Target, the sulfur carrier protein ThiS from Shewanella: MPQIDSHSQITLQLNGVEQIVRANLNLAELLILCDLPTQSVAIVVNDSVVPRSRWMHAVCQADDNITVFSAVAGG

Starting nanobody (VHH): EVQLVESGGGLVQAGGSLRLFCAASGFTFSDYYFAWLRQAPGKRREWVAYINKSGQTLYADSVRDRFTISRDNAKNTVSLQMNSLKPEDTAIYFCAATSRPPLDLLVNDDDFDHWGQGTQVTVSS

Predicted complex (target, then binder):
């Protein structure tokens, strides 16, 4: 692989759109970077729900399929 | 027109502190995302700190816990407090702004619509 700068990149899908982001980005950081709501949302990665308590530890991987959507309060 | 003007750079001893300021004009400040980036001699420009419209922040690993980005929407300023400075922090520091989320912070000018001219920070050992 050719040498790249001090940061590596990965490609993933976010809400159906391909995005290029830095490697080692966790889900909490992704929300901040995109200015997405951190309240009243759910995150699904590759068809698995990732609970909020794990967002800071769930590192994005190349080719992840990530969906962020409103979590309807009380249904 | 849109302007970003950096200030506060200078020469400082290792272990010291500096505070950079970025004065913004010509756009609705609260609708913008801001970052500080830096370019050391012979290196590509690299992201240092980012602040979104809501005031939430991200930092490069090399500066985490030493640098703090903040914004003052009333004064249209972004600042970077730099503590515990190291010679490796020597660089030209740029303020950058965009109205859209900068999804690829590794890249380049493509993520940011507006750039300041830069301010030199030199950290002597």
């Amino acid at each position: 692989m050719p040498q790249i700068d001090s940061h590596s990149q990965i490609t993933l899908q976010l809400n159906g759109v391909e995005q290029i982001v830095r490697a080692n980005l966790n889900l909490a950081e992704l929300l901040i970077l995109c200015d997405l709501p951190t309240q009243s949302v759910a995150i699904v990665v590759n068809d698995s729900v990732v609970p909020r308590s794990r967002w800071m530890h769930a590192v994005c991987q190349a080719d992840d399929n990530i969906t962020v959507f409103s979590a309807v309060a009380g249904g | 027109e849109v302007q970003l003007v950096e200030s506060g750079g200078g020469l400082v001893q290792a272990g010291g502190s500096l505070r950079l300021f970025c004065a913004a004009s010509g756009f609705t400040f609260s609708d913008y995302y801001f970052a500080w980036l830096r370019q050391a001699p012979g290196k590509r420009r690299e992201w240092v700190a980012y602040i979104n419209k809501s005031g939430q922040t991200l930092y490069a690993d090399s500066v985490r816990d030493r640098f703090t980005i903040s914004r003052d929407n009333a004064k249209n300023t972004v600042s970077l407090q730099m503590n515990s400075l190291k010679p490796e922090d020597t660089a030209i520091y740029f303020c950058a702004a965009t109205s859209r989320p900068p999804l690829d912070l590794l890249v380049n000018d493509d993520d940011f619509d507006h750039w300041g001219q830069g301010t030199q920070v030199t950290v002597s050992s």

The site centred on a target helix carrying E29, I32, L33 and C34, followed by D35 in a loop. Binder Y50 and L58 of CDR2 lay against the helix, while Y33 of CDR1 joined N52 and S54 in hydrogen bonding to target D35. CDR3 reached from the helix to target strand residues Q9, Q19 and R22.

Numbering is sequential along each chain, with no antibody scheme, and residues are the binder's unless marked as the target's. All structures and binding outcomes were computational predictions, and none was measured. Each mutant was compared with its parent, the best design up to that point.

## Mutant 1

P102R, L105V and L106H in CDR3 together ranked worse than the parent. P102 had grazed target L33, L105 had rested against it, and L106 had met target Q9 and R22. The mutant could not be placed reliably, so the cause remained unclear.

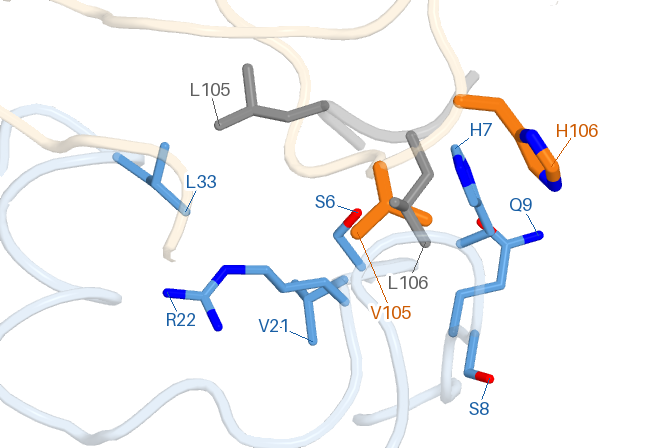
L106H and L105V near target Q9, R22 and L33, with old side chains gray, new ones orange and target residues blue. Throughout, dashed lines are the polar contacts of just the one model drawn; the text follows the consensus of the predictions, so the two can differ.

## Mutant 2

P101A ranked level with the parent and was not kept. Alanine sat against target C34 as proline had, suggesting that this CDR3 contact did not require the ring.

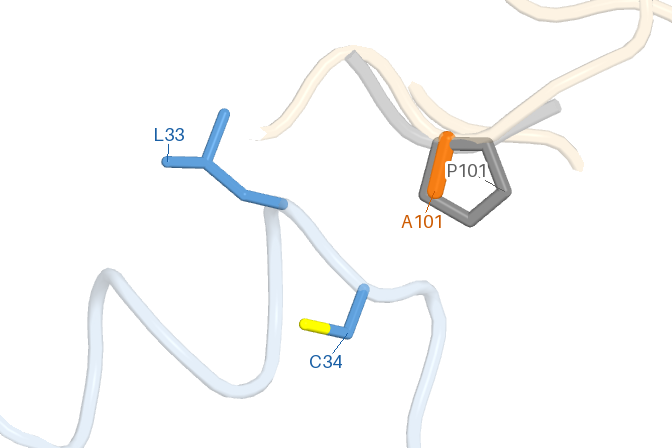
P101A beside target L33 and C34.

## Mutant 3

S54A left the ranking about unchanged, and the parent stayed. Removing the hydroxyl ended its hydrogen bond to target D35, which therefore appeared dispensable.

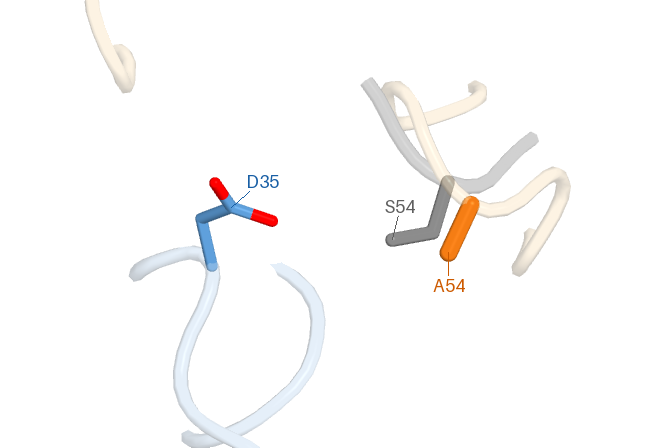
S54A beside target D35.

## Mutant 4

Y33R was a better predicted binder and became the parent. Arginine still lay against target D35 but replaced tyrosine's hydrogen bond with a salt bridge, and this charge pairing plausibly drove the gain. Hydrogen bonds also appeared from the K53 backbone to target D35 and from Q56 to target T38, while L105 left target L33.

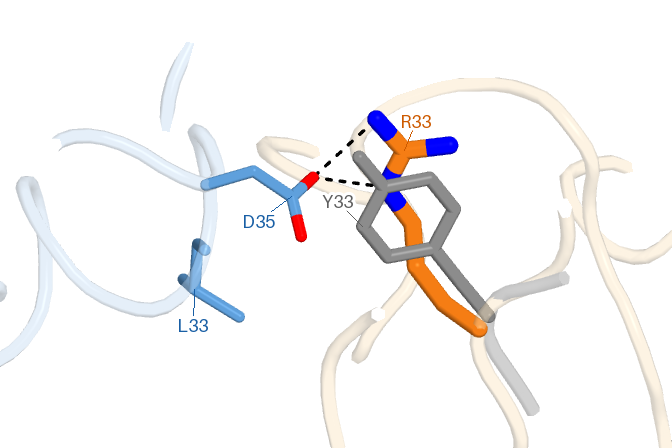
Y33R with target L33 and D35.

## Mutant 5

The combination of N52Y, L58I and L106Y scored far below the parent. N52 had hydrogen bonded to the backbone of target I32, L58 had covered target E29, I32 and L33, and L106 had touched target L33. No dependable pose emerged. Tyrosine may have been too large for position 52, but that mutation was not tested alone.

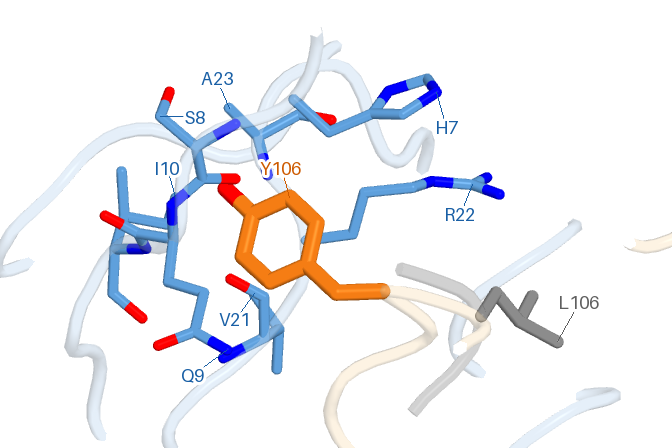
L106Y laid onto the earlier design's pose, near target Q9, V21 and R22.

## Mutant 6

With T98A, D104L and L105G, the mutant outperformed the parent in silico, and all three were carried forward. D104 had contacted target I20, whereas L104 lay against target Q9. G105 brushed target R22, L25 and L33, where leucine had held no lasting contact, and position 98 stayed off the interface. An uncharged side chain beside the strands, or a more flexible loop, may have helped, but the effects could not be separated.

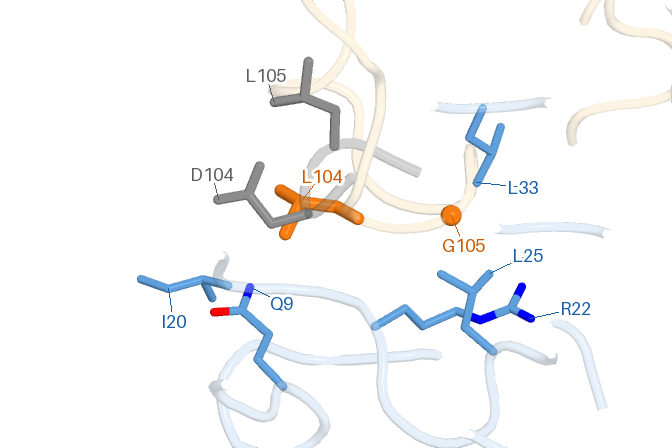
D104L and L105G with target Q9, I20, R22, L25 and L33.

## Mutant 7

T57I, P101Y and L103F ranked lower as a set. Position 57 still only grazed target I32, and Y101 reached target D35 as well as C34. F103 kept the backbone hydrogen bond with target R22 but lost leucine's packing against target Q19 and V21, and L104 left target Q9. A looser fit along the strands was a likely cost.

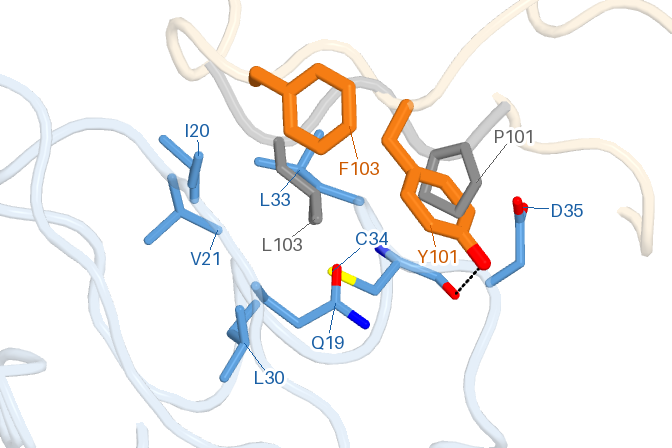
L103F and P101Y near target Q19, V21, C34 and D35.

## Mutant 8

Y50W was a far poorer predicted binder. Tyrosine had spanned target I32 and L33, whereas tryptophan met only the latter. L58 also lost target I32, and L103 lost target Q19 and V21, suggesting that the larger ring disturbed the fit well beyond CDR2.

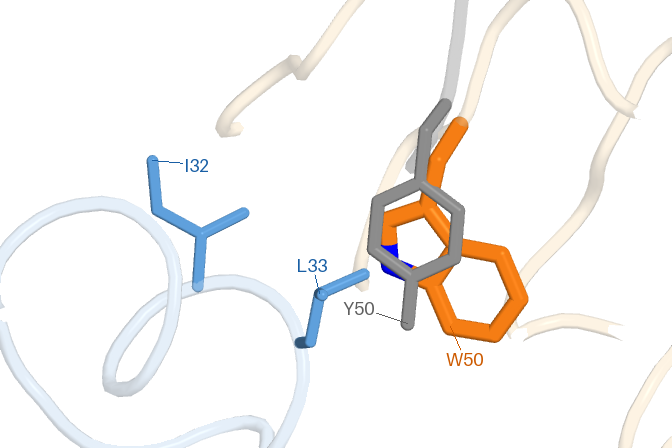
Y50W beside target I32 and L33.

## Mutant 9

V107Y scored on a par with the parent and was set aside. Tyrosine kept valine's contact with target R22 and added target H7, without evident benefit.

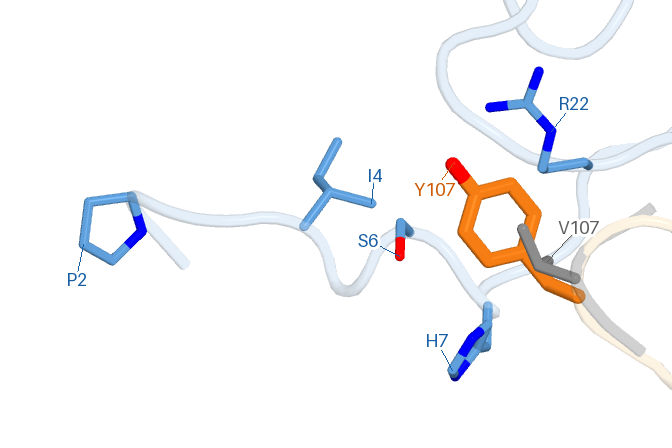
V107Y with target P2, I4, S6, H7 and R22.

## Mutant 10

R33F with V107S underperformed in silico. F33 still lay against target D35 but could not form a salt bridge, and S107 gave up target R22. N52 and S54 gained hydrogen bonds to target D35, while the backbone bonds from K53 to target D35 and from L103 to target R22 disappeared, as did L104's contact with target Q9. The missing charge was a plausible cause.

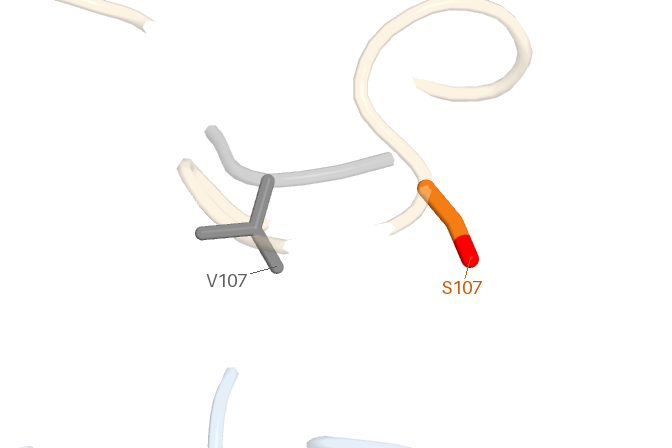
V107S, with the old binder laid onto the new pose and no target residue close enough to draw.

## Mutant 11

V107S with D111V ranked higher and became the parent. Serine again dropped the contact with target R22, and neither residue at 111 engaged the target steadily, so the contacts did not explain the gain. Because mutant 10 shared V107S, the result pointed towards R33F as the liability there, although D111V might have offset a cost here.

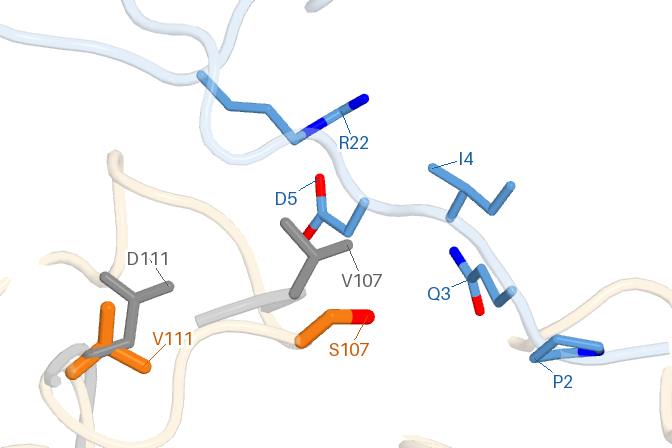
V107S and D111V with target P2, Q3, I4, D5 and R22.

## Mutant 12

Pairing L103H with G105N gave a mutant that ranked far worse. L103 had nestled against target Q19, V21 and C34 and bonded backbone to backbone with target R22, but H103 held no stable contact. N105 leaned on target R22, which glycine had only brushed. The pose shifted, moving L104 from target Q9 to target L33 and C34, and R33 and K53 lost their packing against target D35. Polar histidine probably suited leucine's niche poorly, though losing glycine's flexibility may also have mattered.

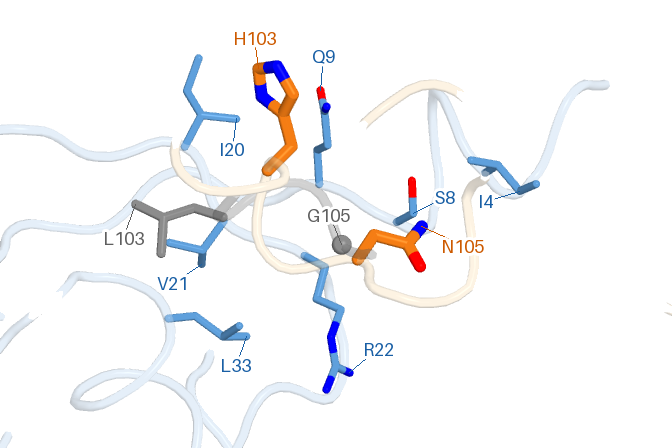
L103H and G105N near target Q9, V21, R22 and L33.

## Mutant 13

N52Q, T57S and L103G together scored far below the parent. No reliable pose was found, leaving only the old contacts as clues. Glycine removed the side chain that had bridged the target's strand and helix, and the longer glutamine may have spoiled N52's hydrogen bond to the backbone of target I32. T57 had been marginal to the interface.

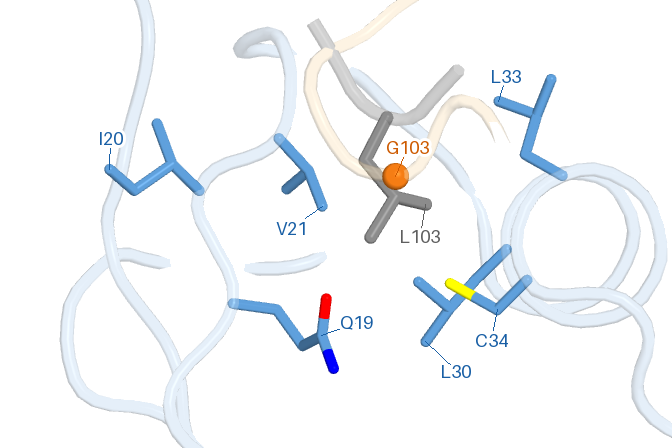
L103G near target Q19, V21, L30 and C34.

## Mutant 14

R33W plus L103F made a much poorer predicted binder. Its placement on the target was uncertain. Bulky aromatics had replaced both the charged partner of target D35 and the leucine against target Q19, V21 and C34, and either mutation could have been responsible.

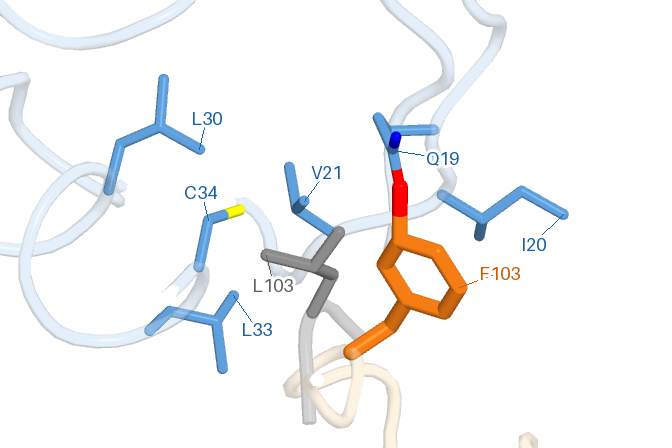
L103F near target Q19, V21, L33 and C34.

## Mutant 15

R33K ranked about the same as the parent, so arginine stayed. Lysine preserved both the packing and the salt bridge with target D35, which suggested that positive charge mattered more than arginine's particular shape.

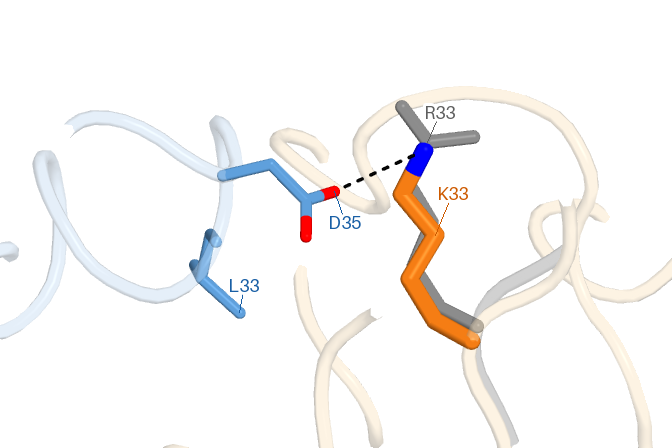
R33K with target L33 and D35.

## Mutant 16

Q56S and L58N in CDR2 together ranked lower. Q56 had rested on target I32 and hydrogen bonded to target T38, but the shorter serine only skimmed them. L58 had covered target I32 and L33, whereas asparagine just grazed target E29 and I32. Reduced cover of the hydrophobic helix face probably contributed.

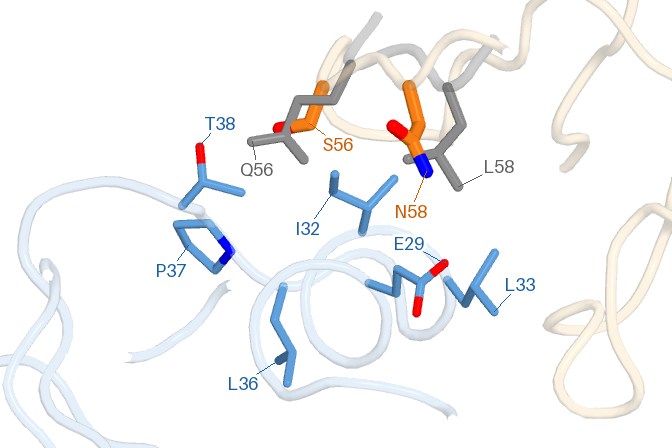
Q56S and L58N near target E29, I32, L33 and T38.

## Mutant 17

L106F made no clear difference to the ranking and was not adopted. Both side chains lay against target L33, so this position appeared to have room for a larger hydrophobic group.

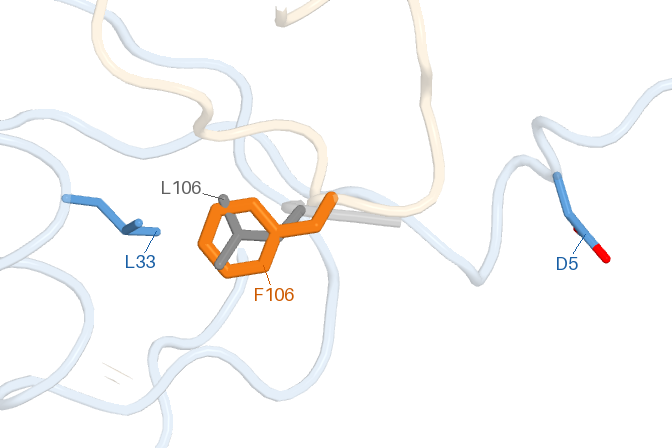
L106F with target D5 and L33.

## Mutant 18

The mutant carrying R33H, T57I and L106N greatly underperformed in silico. Histidine, usually neutral, touched target D35 without the salt bridge, N106 lost target L33, and position 57 remained peripheral. In a shifted pose, N52 and S54 hydrogen bonded to target D35 in place of the K53 backbone, L103 left target C34, and L104 left target I20. Lost charge and lost hydrophobic contact may both have counted.

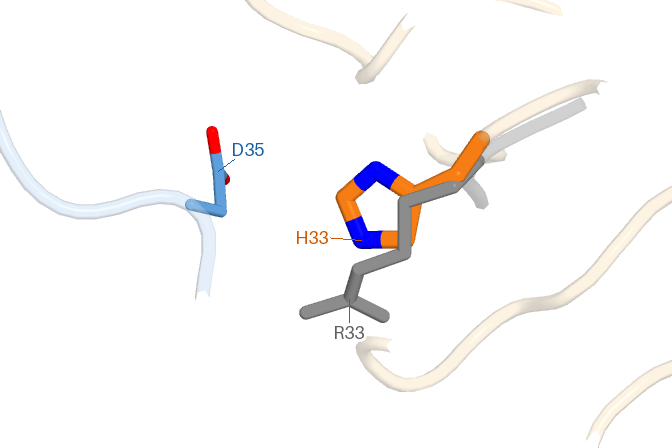
R33H beside target D35.

## The final design

The best design was mutant 11, which carried Y33R, T98A, D104L, L105G, V107S and D111V. It ranked far better than the start, and its interface was predicted with confidence.

Final sequence: EVQLVESGGGLVQAGGSLRLFCAASGFTFSDYRFAWLRQAPGKRREWVAYINKSGQTLYADSVRDRFTISRDNAKNTVSLQMNSLKPEDTAIYFCAAASRPPLLGLSNDDVFDHWGQGTQVTVSS

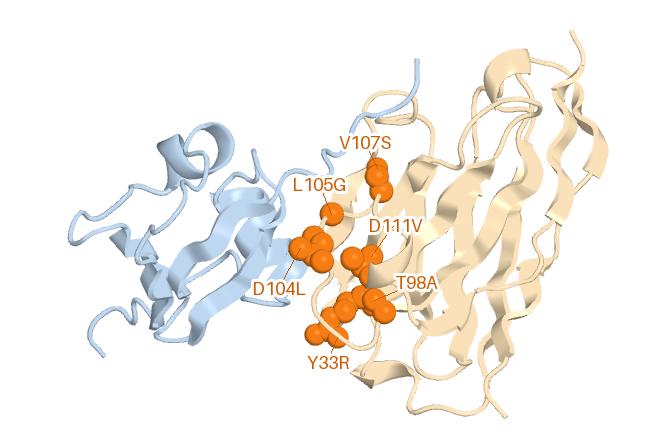
The whole final complex, with the target pale blue, the binder pale orange and side chains that differ from the start as orange spheres.

## What the predictions favored

The predictions favored a positive side chain at binder position 33, opposite target D35. Arginine and lysine served about equally, and every design that replaced arginine with an aromatic residue or histidine ranked lower, though each carried other mutations.

On the target helix, they favored Y50 and L58 over target I32 and L33, with leucine or phenylalanine at 106. Polar N52 and Q56 supplied hydrogen bonds to the target I32 backbone and target T38, respectively. Along the strands, the preferred design used L103 to span target Q19, V21 and C34 while its backbone paired with target R22. L104 covered target Q9, I20 and V21, next to a flexible G105. Positions 54, 101 and 107 each tolerated a single mutation.

The clearest thing to avoid was tryptophan at 50. Phenylalanine, histidine or glycine at 103, larger residues at 52, and short polar residues at 56 and 58 also accompanied poorer predicted binding, but only ever in combinations, so their individual costs remained inferences.